# Nanobody mutations at an interface with hydroxymethylbilane synthase

The target is hydroxymethylbilane synthase from Pentapetalae, possibly a single domain of the enzyme, and the binder is a 122-residue nanobody (VHH).

Target sequence: MNYGKLPSFINHEETRLAIACERAFLEKLNGSCRTPIAGYACKDKDGNCMFKGLVASPDGTRVLETSRKGSYDFEDMVSMGRDAGEKLLSRAGPGFFDS

Starting nanobody: QVQLVESGGGVVQAGGSLRLSCAASGSSFIIRVDAWYRQAPGNVRRLVAAIEVIDGYTNYEDSVRGRFTISRDNAENTVSLQMNSLKPEDTAIYYCNVLFYDLESGKLGFSWGQGTQVTVSS

The two are predicted to dock like this:
């Protein structure tokens, strides 16, 4: 799949929205647990937001991940990040974040 | 895939300092989070410190907060752990770890280095 690759092109609003989505995800999972959490939001070829999220257990042996797709606008992307974070937190259950 | 090479481990007296480095190499990936884990003899591996690549947000285990500093050189894809005021309890194998987006598969990945020994003697 060949998407537009303009490496010198900077879209400040597109980047701000991606970061907002990723932060919404991180904030839902950022609690008393100290573990790596990553989200990645980007625009696909149709102009939609693609989001991938991942959280690892504190010992790094277990990984949970999820994905979302939706509109590339602030409200949908923040909601998308939050929803993804809530989903992973729910799947994690009581023992996932214990060392 | 991502290949990680740690360096900077060794033997040091209590109260001393060490700086660990981890260089990431490979193609078609974007690092999202760098982390250091450690595993003491007879114990499980656990997170020591992590840094988010985009905004530099850091997270530390309580026992190292104020003594260890994680930092990243984005141009060189290198993460470092500055370890000050070392204690015998810090003795462990330290592992570099990355969370990355694999551009070829379109998935997030989770990769480990081989580990570097840190020994703190009294």
């Amino acid at each position: 799949m060949n998407y537009g690759k303009l490496p010198s092109f900077i879209n400040h609003e597109e980047t701000r929205l991606a970061i907002a989505c990723e932060r919404a995800f991180l904030e839902k999972l950022n609690g008393s647990c100290r573990t790596p959490i990553a989200g990645y939001a980007c625009k696909d070829k149709d102009g939609n937001c693609m989001f991938k999220g991942l959280v690892a257990s504190p010992d790094g042996t277990r990984v949970l991940e999820t994905s979302r797709k939706g509109s590339y606008d602030f409200e949908d992307m923040v909601s998308m990040g939050r929803d993804a974070g809530e989903k992973l937190l729910s799947r994690a259950g009581p023992g996932f974040f214990d060392s | 895939q991502v290949q990680l090479v740690e360096s900077g481990g060794g033997v040091v007296q209590a109260g001393g300092s060490l700086r660990l480095s981890c260089a990431a190499s490979g193609s078609s990936f974007i690092i999202r989070v760098d982390a250091w884990y450690r595993q003491a003899p007879g114990n499980v591996r656990r997170l020591v410190a992590a840094i988010e690549v985009i905004d530099g947000y850091t997270n530390y285990e309580d026992s190292v907060r104020g003594r260890f500093t994680i930092s990243r050189d984005n141009a060189e894809n290198t993460v470092s752990l500055q370890m000050n005021s070392l204690k015998p309890e810090d003795t462990a194998i330290y592992y570099c770890n990355v969370l990355f987006y694999d551009l070829e598969s379109g998935k997030l990945g989770f990769s480990w280095g081989q580990g570097t020994q840190v020994t703190v003697s009294s």

The site combines a helix bearing target Ile19, Glu22 and Arg23, a loop from Arg34 to Pro36, strands that include Ala38, Tyr40 and Leu54, and a loop around Gly60. The nanobody meets this surface with its three complementarity-determining regions (CDRs) and part of its framework. Residues are numbered sequentially along each chain, without an antibody numbering scheme.

All structures here are modelled, so every effect on binding is a prediction, not a measurement. Each step mutates the working design, the best nanobody so far, and is compared with it.

## Step 1: Gly106Arg

With Gly106Arg, the nanobody is predicted to bind more tightly, and the mutation enters the working design. The CDR3 glycine makes a backbone hydrogen bond to target Lys52, whereas arginine only grazes that residue. Binder Leu47 also loses contact with target Arg34. These changes do not explain the gain.

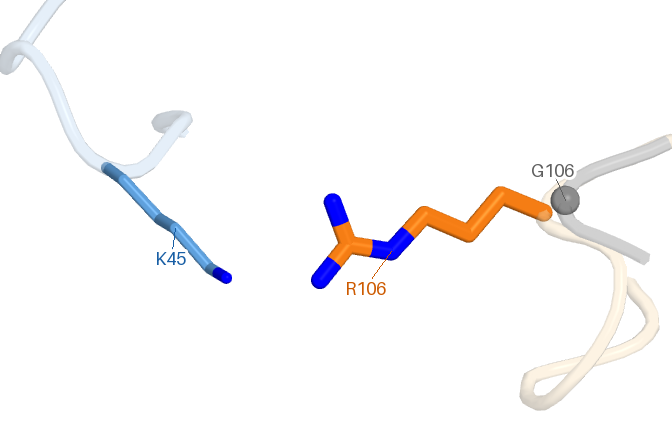
Gly106Arg near target Lys45, with the old side chain gray, the new one orange and target residues blue. In every panel, a dashed line is a polar contact in that particular model; the text follows the consensus of the predictions, so the two can differ.

## Step 2: Val33Ile

Val33Ile comes out far behind in the prediction and is discarded. This CDR1 valine lies lightly against target Pro36, Ile37 and Ala38, and with isoleucine the complex cannot be modelled reliably. The mutation adds just one carbon, which suggests that light contact need not mean spare room.

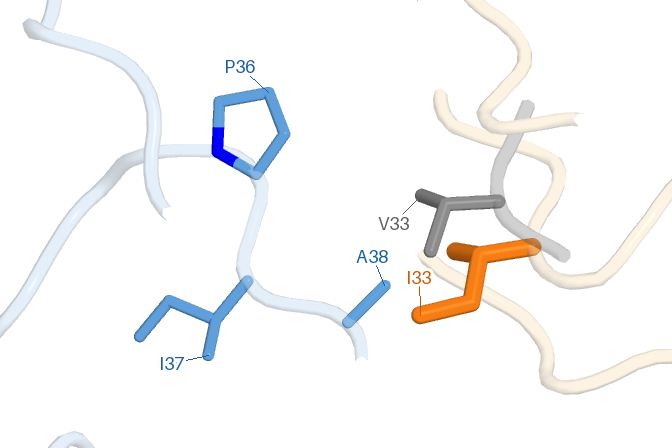
Val33Ile beside target Pro36, Ile37 and Ala38.

## Step 3: Tyr57Lys

The modelled interface improves with Tyr57Lys, so the lysine is kept. Neither residue at this CDR2 position holds a steady contact with the target. A flexible, charged side chain replaces an aromatic ring, but no direct interaction accounts for the benefit.

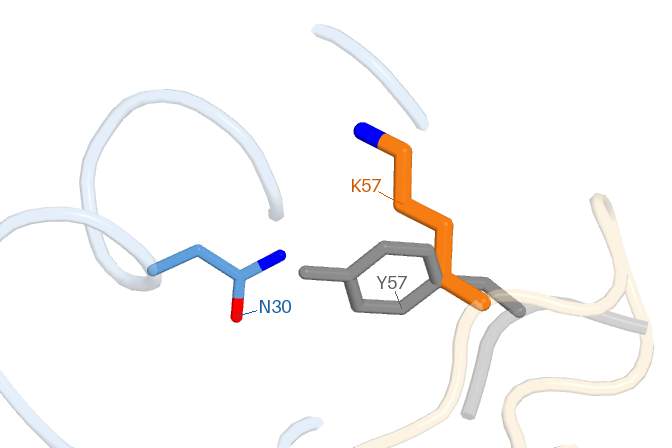
Tyr57Lys near target Asn30.

## Step 4: Arg32Trp

Predicted binding is greatly reduced by Arg32Trp, and arginine stays. From CDR1, Arg32 forms a salt bridge with target Glu22, hydrogen bonds to the backbone of Gly39 and rests against Ala38 and Tyr40. The tryptophan variant has no dependable binding mode. A rigid, neutral ring probably cannot replace a flexible chain with a charged, hydrogen-bonding tip.

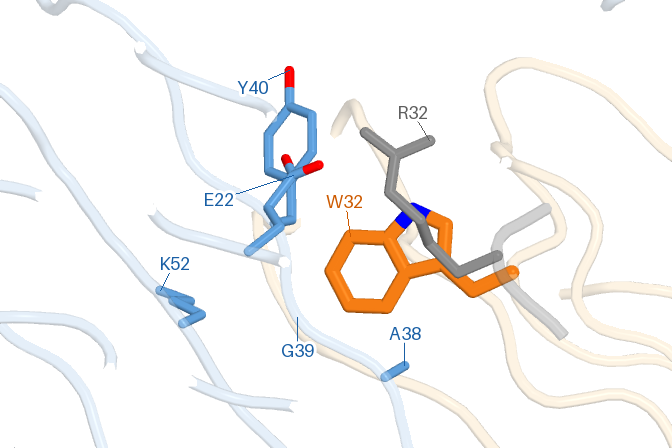
Arg32Trp among target Glu22, Ala38, Gly39, Tyr40 and Lys52.

## Step 5: Asn59Glu

Asn59Glu is predicted to bind much more weakly and is rejected. The CDR2 asparagine brushes target Arg34, so an acid might seem a natural substitute. Yet the glutamate forms no salt bridge and only skims target Cys33. An unpaired charge may be costly here, although such faint contacts leave the cause uncertain.

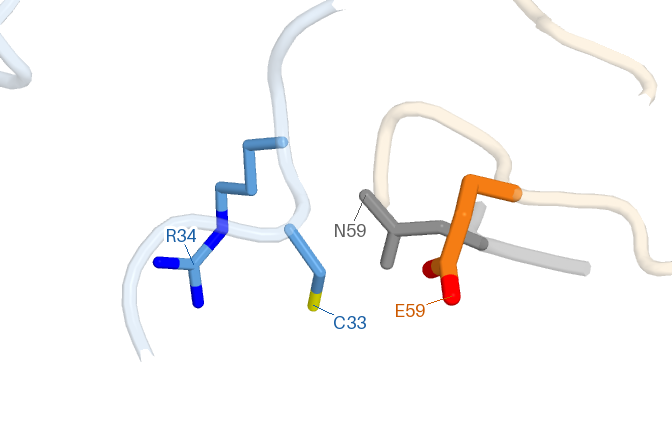
Asn59Glu beside target Cys33 and Arg34.

## Step 6: Arg32Leu/Asp55Met/Asn59Ser

Under Arg32Leu/Asp55Met/Asn59Ser the modelled interface deteriorates sharply, and none of the mutations is kept. No trustworthy arrangement of the complex emerges. Binder Asp55 and Asn59 have only marginal contacts to lose, with target Arg23 and Arg34 respectively, while leucine cannot reproduce the Arg32 salt bridge to target Glu22. Position 32 is the likeliest cause, but this step does not isolate it.

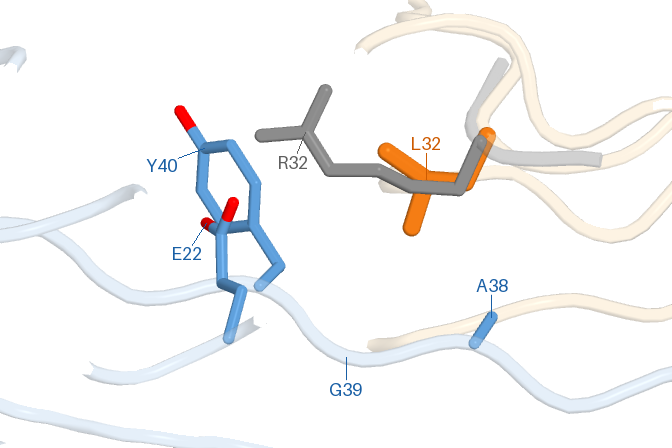
Arg32Leu with target Glu22, Ala38, Gly39 and Tyr40.

## Step 7: Ile54Lys

Ile54Lys comes out behind in the prediction, so isoleucine remains. In the working design this CDR2 residue leans against target Glu22. Lysine forms a salt bridge with that glutamate and touches target Ile19, while binder Phe110 gains contact with target Pro36. The new ion pair may not repay the cost of stripping water from the lysine, especially as binder Arg32 already pairs with Glu22.

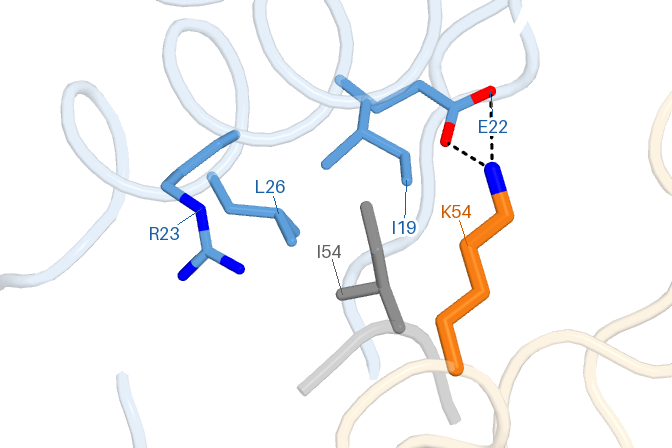
Ile54Lys beside target Ile19, Glu22, Arg23 and Leu26.

## Step 8: Arg32Gln/Tyr101Ile/Phe110Val

The Arg32Gln/Tyr101Ile/Phe110Val variant is predicted to bind far more weakly and is set aside. Glutamine preserves the contact with target Ala38 and the hydrogen bond to Gly39, but loses Glu22 and Tyr40. In CDR3, isoleucine still meets target Tyr40, as tyrosine does. Valine at 110 only just reaches target Val63, where phenylalanine covers Ala56, Gly60 and Val63. Binder Leu99 also leaves target Ile37. Any of these losses could contribute.

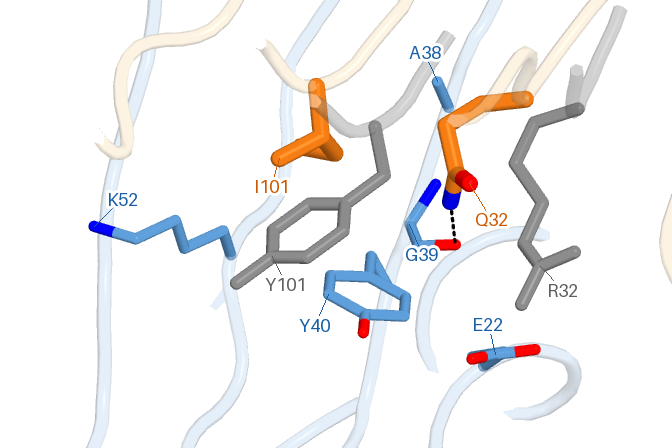
Arg32Gln and Tyr101Ile with target Glu22, Ala38, Gly39, Tyr40 and Lys52.

## Step 9: Tyr101Asp

Tyr101Asp greatly reduces predicted binding and is dropped. Binder Tyr101 lies against target Tyr40, and with aspartate the nanobody cannot be placed with confidence. A short, charged side chain is probably a poor partner for an aromatic surface.

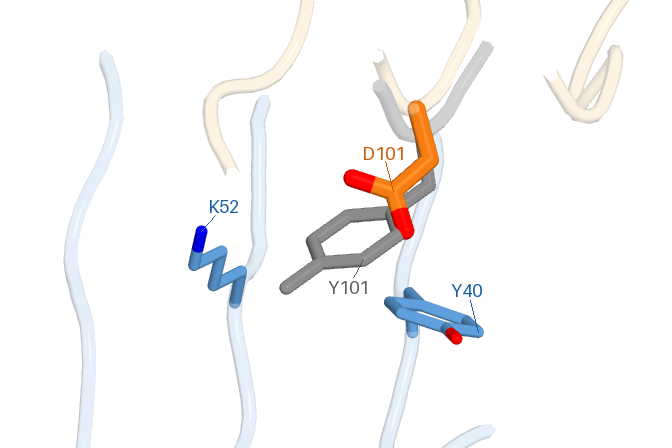
Tyr101Asp beside target Tyr40 and Lys52.

## Step 10: Glu52Asp/Leu99Tyr/Tyr101Leu

Glu52Asp/Leu99Tyr/Tyr101Leu falls far behind in the prediction, leaving the working design as it is. In CDR2, Glu52 hydrogen bonds to target Asn30. In CDR3, Leu99 nestles among target Pro36, Ile37, Ala38 and Leu54, and Tyr101 meets target Tyr40. The variant yields no reliable complex. Crowding by tyrosine at 99 is plausible, but cannot be separated from shortening the acid or removing the ring at 101.

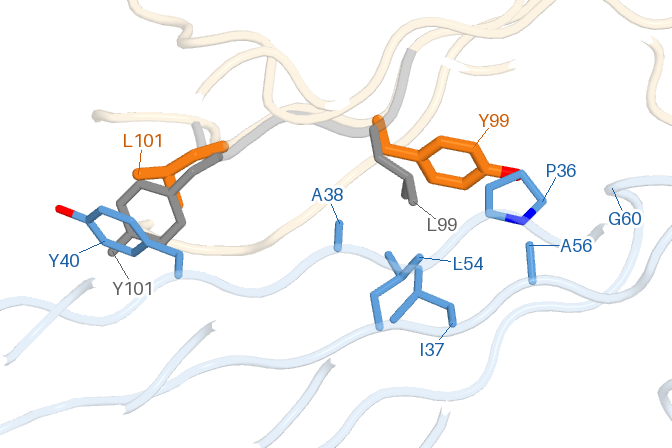
Leu99Tyr and Tyr101Leu near target Pro36, Ile37, Ala38, Tyr40 and Leu54.

## Step 11: Glu52Asn

With Glu52Asn, the nanobody is predicted to bind much more tightly, and this becomes the working design. The glutamate's hydrogen bond to target Asn30 gives way to one between asparagine and the backbone of target Ile37. Binder Ile54 gains contact with target Leu26, although binder Tyr37 loses target Pro36 and binder Leu99 loses target Ile37. A neutral amide can both donate and accept hydrogen bonds and is easier to bury than a carboxylate, which may suit this spot between helix and strand.

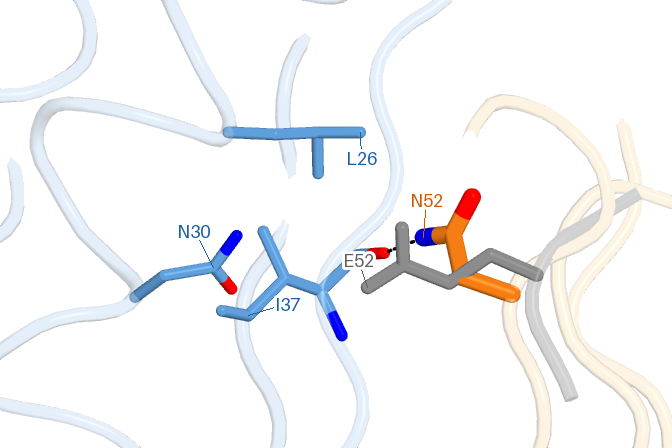
Glu52Asn among target Leu26, Asn30 and Ile37.

## Step 12: Ser105Arg/Arg106Asp/Phe110Gln

The modelled interface improves with Ser105Arg/Arg106Asp/Phe110Gln, and all three CDR3 mutations are adopted. Position 105 has no steady target contact before or after, and position 106 grazes target Lys52 with either charge. Glutamine at 110 trades the phenylalanine's contacts with target Ala56, Gly60 and Val63 for a hydrogen bond to the Gly60 backbone. Binder Val33 also settles against target Ala38, and binder Tyr60 gains a backbone hydrogen bond to target Arg34. Gln110 shows the clearest local change, but the credit belongs to the set.

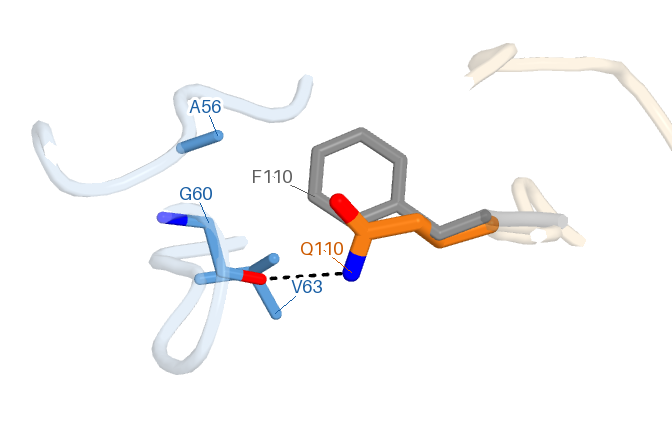
Phe110Gln beside target Ala56, Gly60 and Val63.

## Step 13: Leu99Ile

Predicted binding is essentially unchanged by Leu99Ile, so leucine is retained. Isoleucine keeps the contacts with target Ala38 and Leu54 and gives up the one with Pro36. This nonpolar patch appears to tolerate different branching in a side chain of the same size and character.

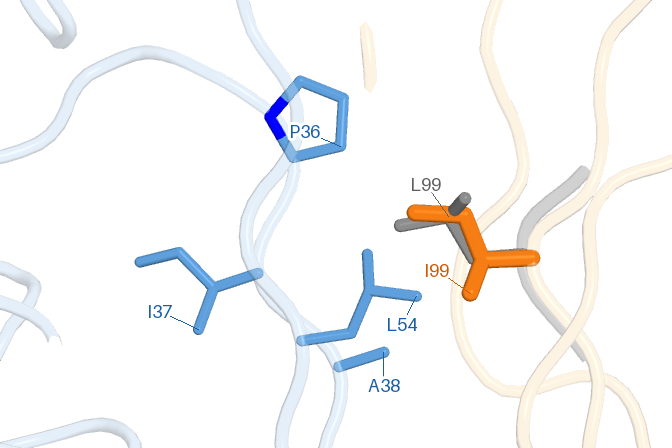
Leu99Ile with target Pro36, Ile37, Ala38 and Leu54.

## Step 14: Leu99Lys

Leu99Lys makes the modelled interface deteriorate severely and is rejected. Lysine reaches target Pro36 and Leu54 but loses Ala38, and the backbone hydrogen bond from binder Tyr60 to target Arg34 disappears. Since isoleucine also gives up a contact without harm, the likelier problem is an unpaired charge in nonpolar surroundings.

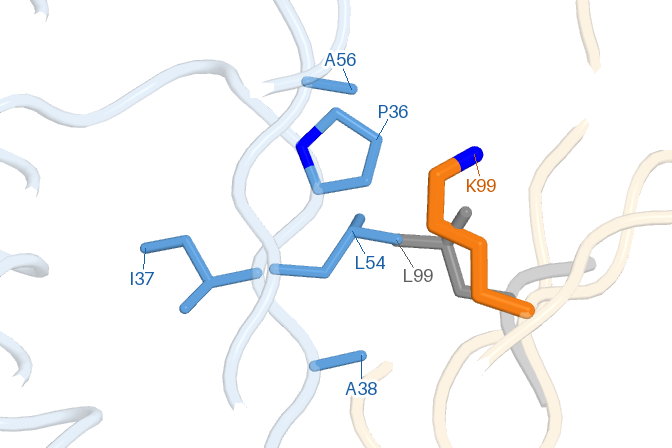
Leu99Lys with target Pro36, Ile37, Ala38, Leu54 and Ala56.

## Step 15: Tyr101Asn

Tyr101Asn comes out far behind in the prediction, and tyrosine stays. The ring now contacts target Tyr40 and Met50, while asparagine reaches only Tyr40. Binder Asp106 gains a hydrogen bond to target Tyr40, and binder Leu108 picks up target Gly39 and Tyr40. However, binder Ile30 and Arg32 both lose target Tyr40, and Arg32 loses its hydrogen bond to target Gly39. As neutral asparagine fails along with aspartate, the large ring itself probably matters, perhaps by supporting the neighbouring CDR1 contacts.

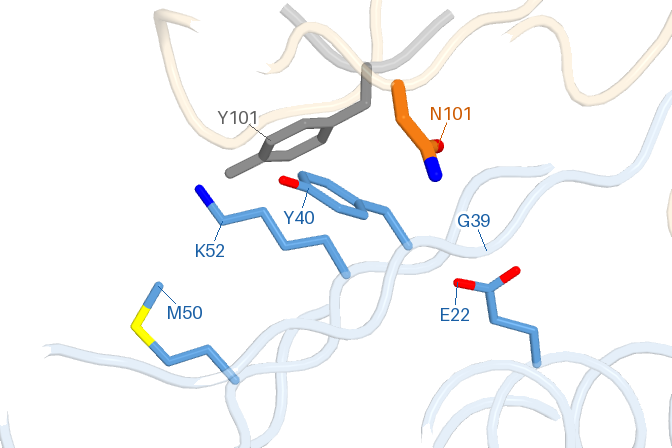
Tyr101Asn near target Glu22, Gly39, Tyr40, Met50 and Lys52.

## Step 16: Arg32Tyr

Arg32Tyr is predicted to bind far more weakly and is discarded. In place of the arginine's hold on target Glu22, Gly39 and Tyr40, there is no well-defined complex. Tyrosine can donate a hydrogen bond but, like every replacement tried here, lacks the positive charge that appears to anchor this position.

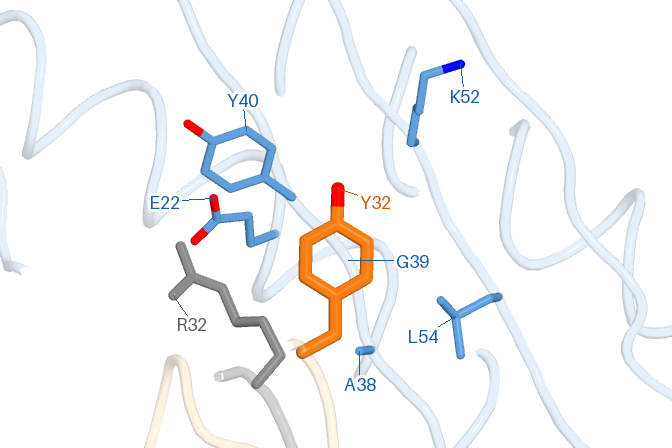
Arg32Tyr among target Glu22, Ala38, Gly39, Tyr40, Lys52 and Leu54.

## Step 17: Leu108Thr

Predicted binding drops steeply with Leu108Thr, so the CDR3 leucine remains. It spans target Ala38, Lys52, Gly53 and Leu54, of which threonine keeps only Leu54, while adding a hydrogen bond to target Glu65. Elsewhere, binder Arg32, Ile54 and Tyr101 gain contacts with target Ala38, Glu22 and Lys52, respectively. These additions apparently cannot replace broad nonpolar coverage of the strands.

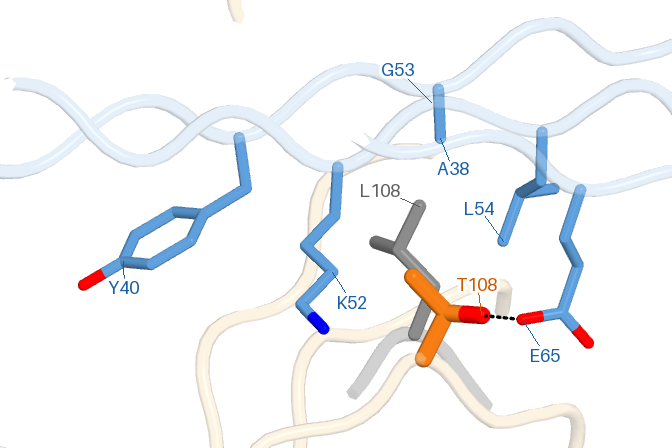
Leu108Thr with target Ala38, Tyr40, Lys52, Gly53, Leu54 and Glu65.

## Step 18: Asp106Phe

Asp106Phe finishes about level in the prediction, and aspartate is retained. Both residues make only glancing contact with target Lys52. That such different side chains perform alike suggests a peripheral position where a negative charge is not required.

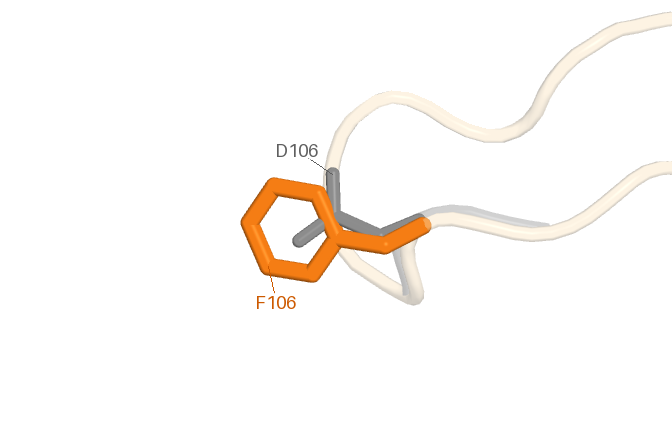
Asp106Phe, with no target residue close enough to be drawn.

## Step 19: Leu99Gln

With Leu99Gln the modelled interface deteriorates markedly, and leucine is kept. Glutamine touches the same target residues, Pro36, Ala38 and Leu54. In CDR2, however, Asn52 loses target Leu26, and Ile54 loses both its contact with target Ile19 and its backbone hydrogen bond to target Arg23. Taken with the isoleucine and lysine results, this suggests that position 99 must be nonpolar as well as able to reach its neighbours.

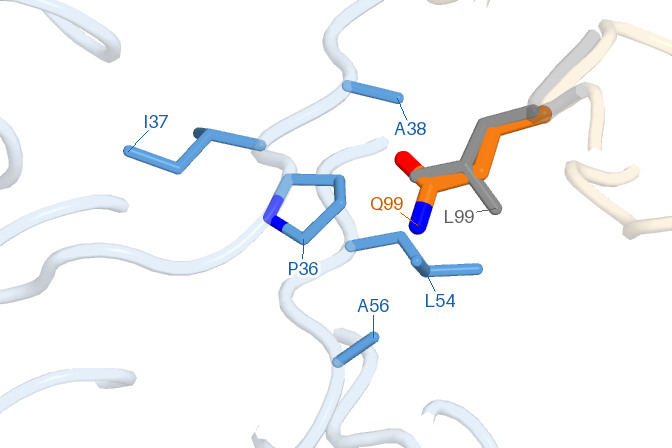
Leu99Gln with target Pro36, Ile37, Ala38, Leu54 and Ala56.

## The final design

The best design is the one from step 12. It differs from the start by Glu52Asn/Tyr57Lys/Ser105Arg/Gly106Asp/Phe110Gln, is predicted to bind much more tightly, and has a confidently modelled interface.

Final nanobody: QVQLVESGGGVVQAGGSLRLSCAASGSSFIIRVDAWYRQAPGNVRRLVAAINVIDGKTNYEDSVRGRFTISRDNAENTVSLQMNSLKPEDTAIYYCNVLFYDLERDKLGQSWGQGTQVTVSS

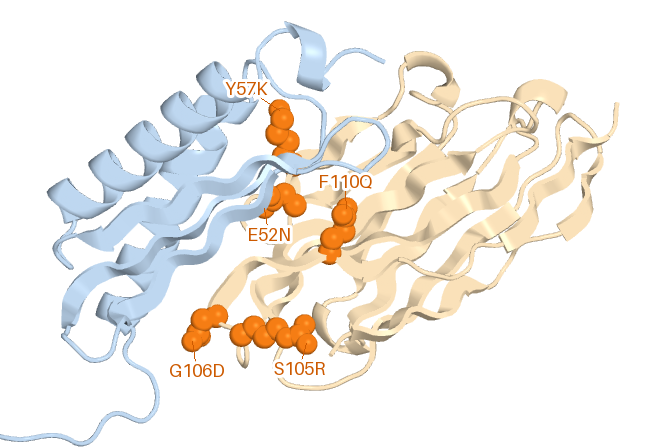
The whole final complex, with the target pale blue, the binder pale orange and side chains that differ from the start as orange spheres.

## What this target wants from a binder

The predictions favor a nonpolar centre on the target's strands. Binder position 99 suits leucine or isoleucine against target Ala38 and Leu54, Leu108 covers the adjoining surface, and the Tyr101 ring meets target Tyr40 and Met50. Nearby, binder position 33 prefers valine to the larger isoleucine.

Around this centre, they favor well-placed polar groups: binder Arg32 pairing with target Glu22 and the Gly39 backbone, and neutral binder Asn52 bonding to the backbone of target Ile37. Binder Ile54 suits the helix at target Ile19, Arg23 and Leu26. Binder Gln110, which bonds to the target Gly60 backbone, is supported only as part of a combination. Binder Lys57 is preferred to tyrosine for unclear reasons, and position 106 accepts varied chemistry. The framework adds contacts that no step mutates, including a salt bridge from binder Asp62 to target Arg34.

The predictions argue against replacing binder Arg32, putting polar or charged side chains at 99, or using small polar ones at 101 or 108. They also disfavor adding a charge simply because an opposite one lies nearby, as with binder Lys54 and Glu59.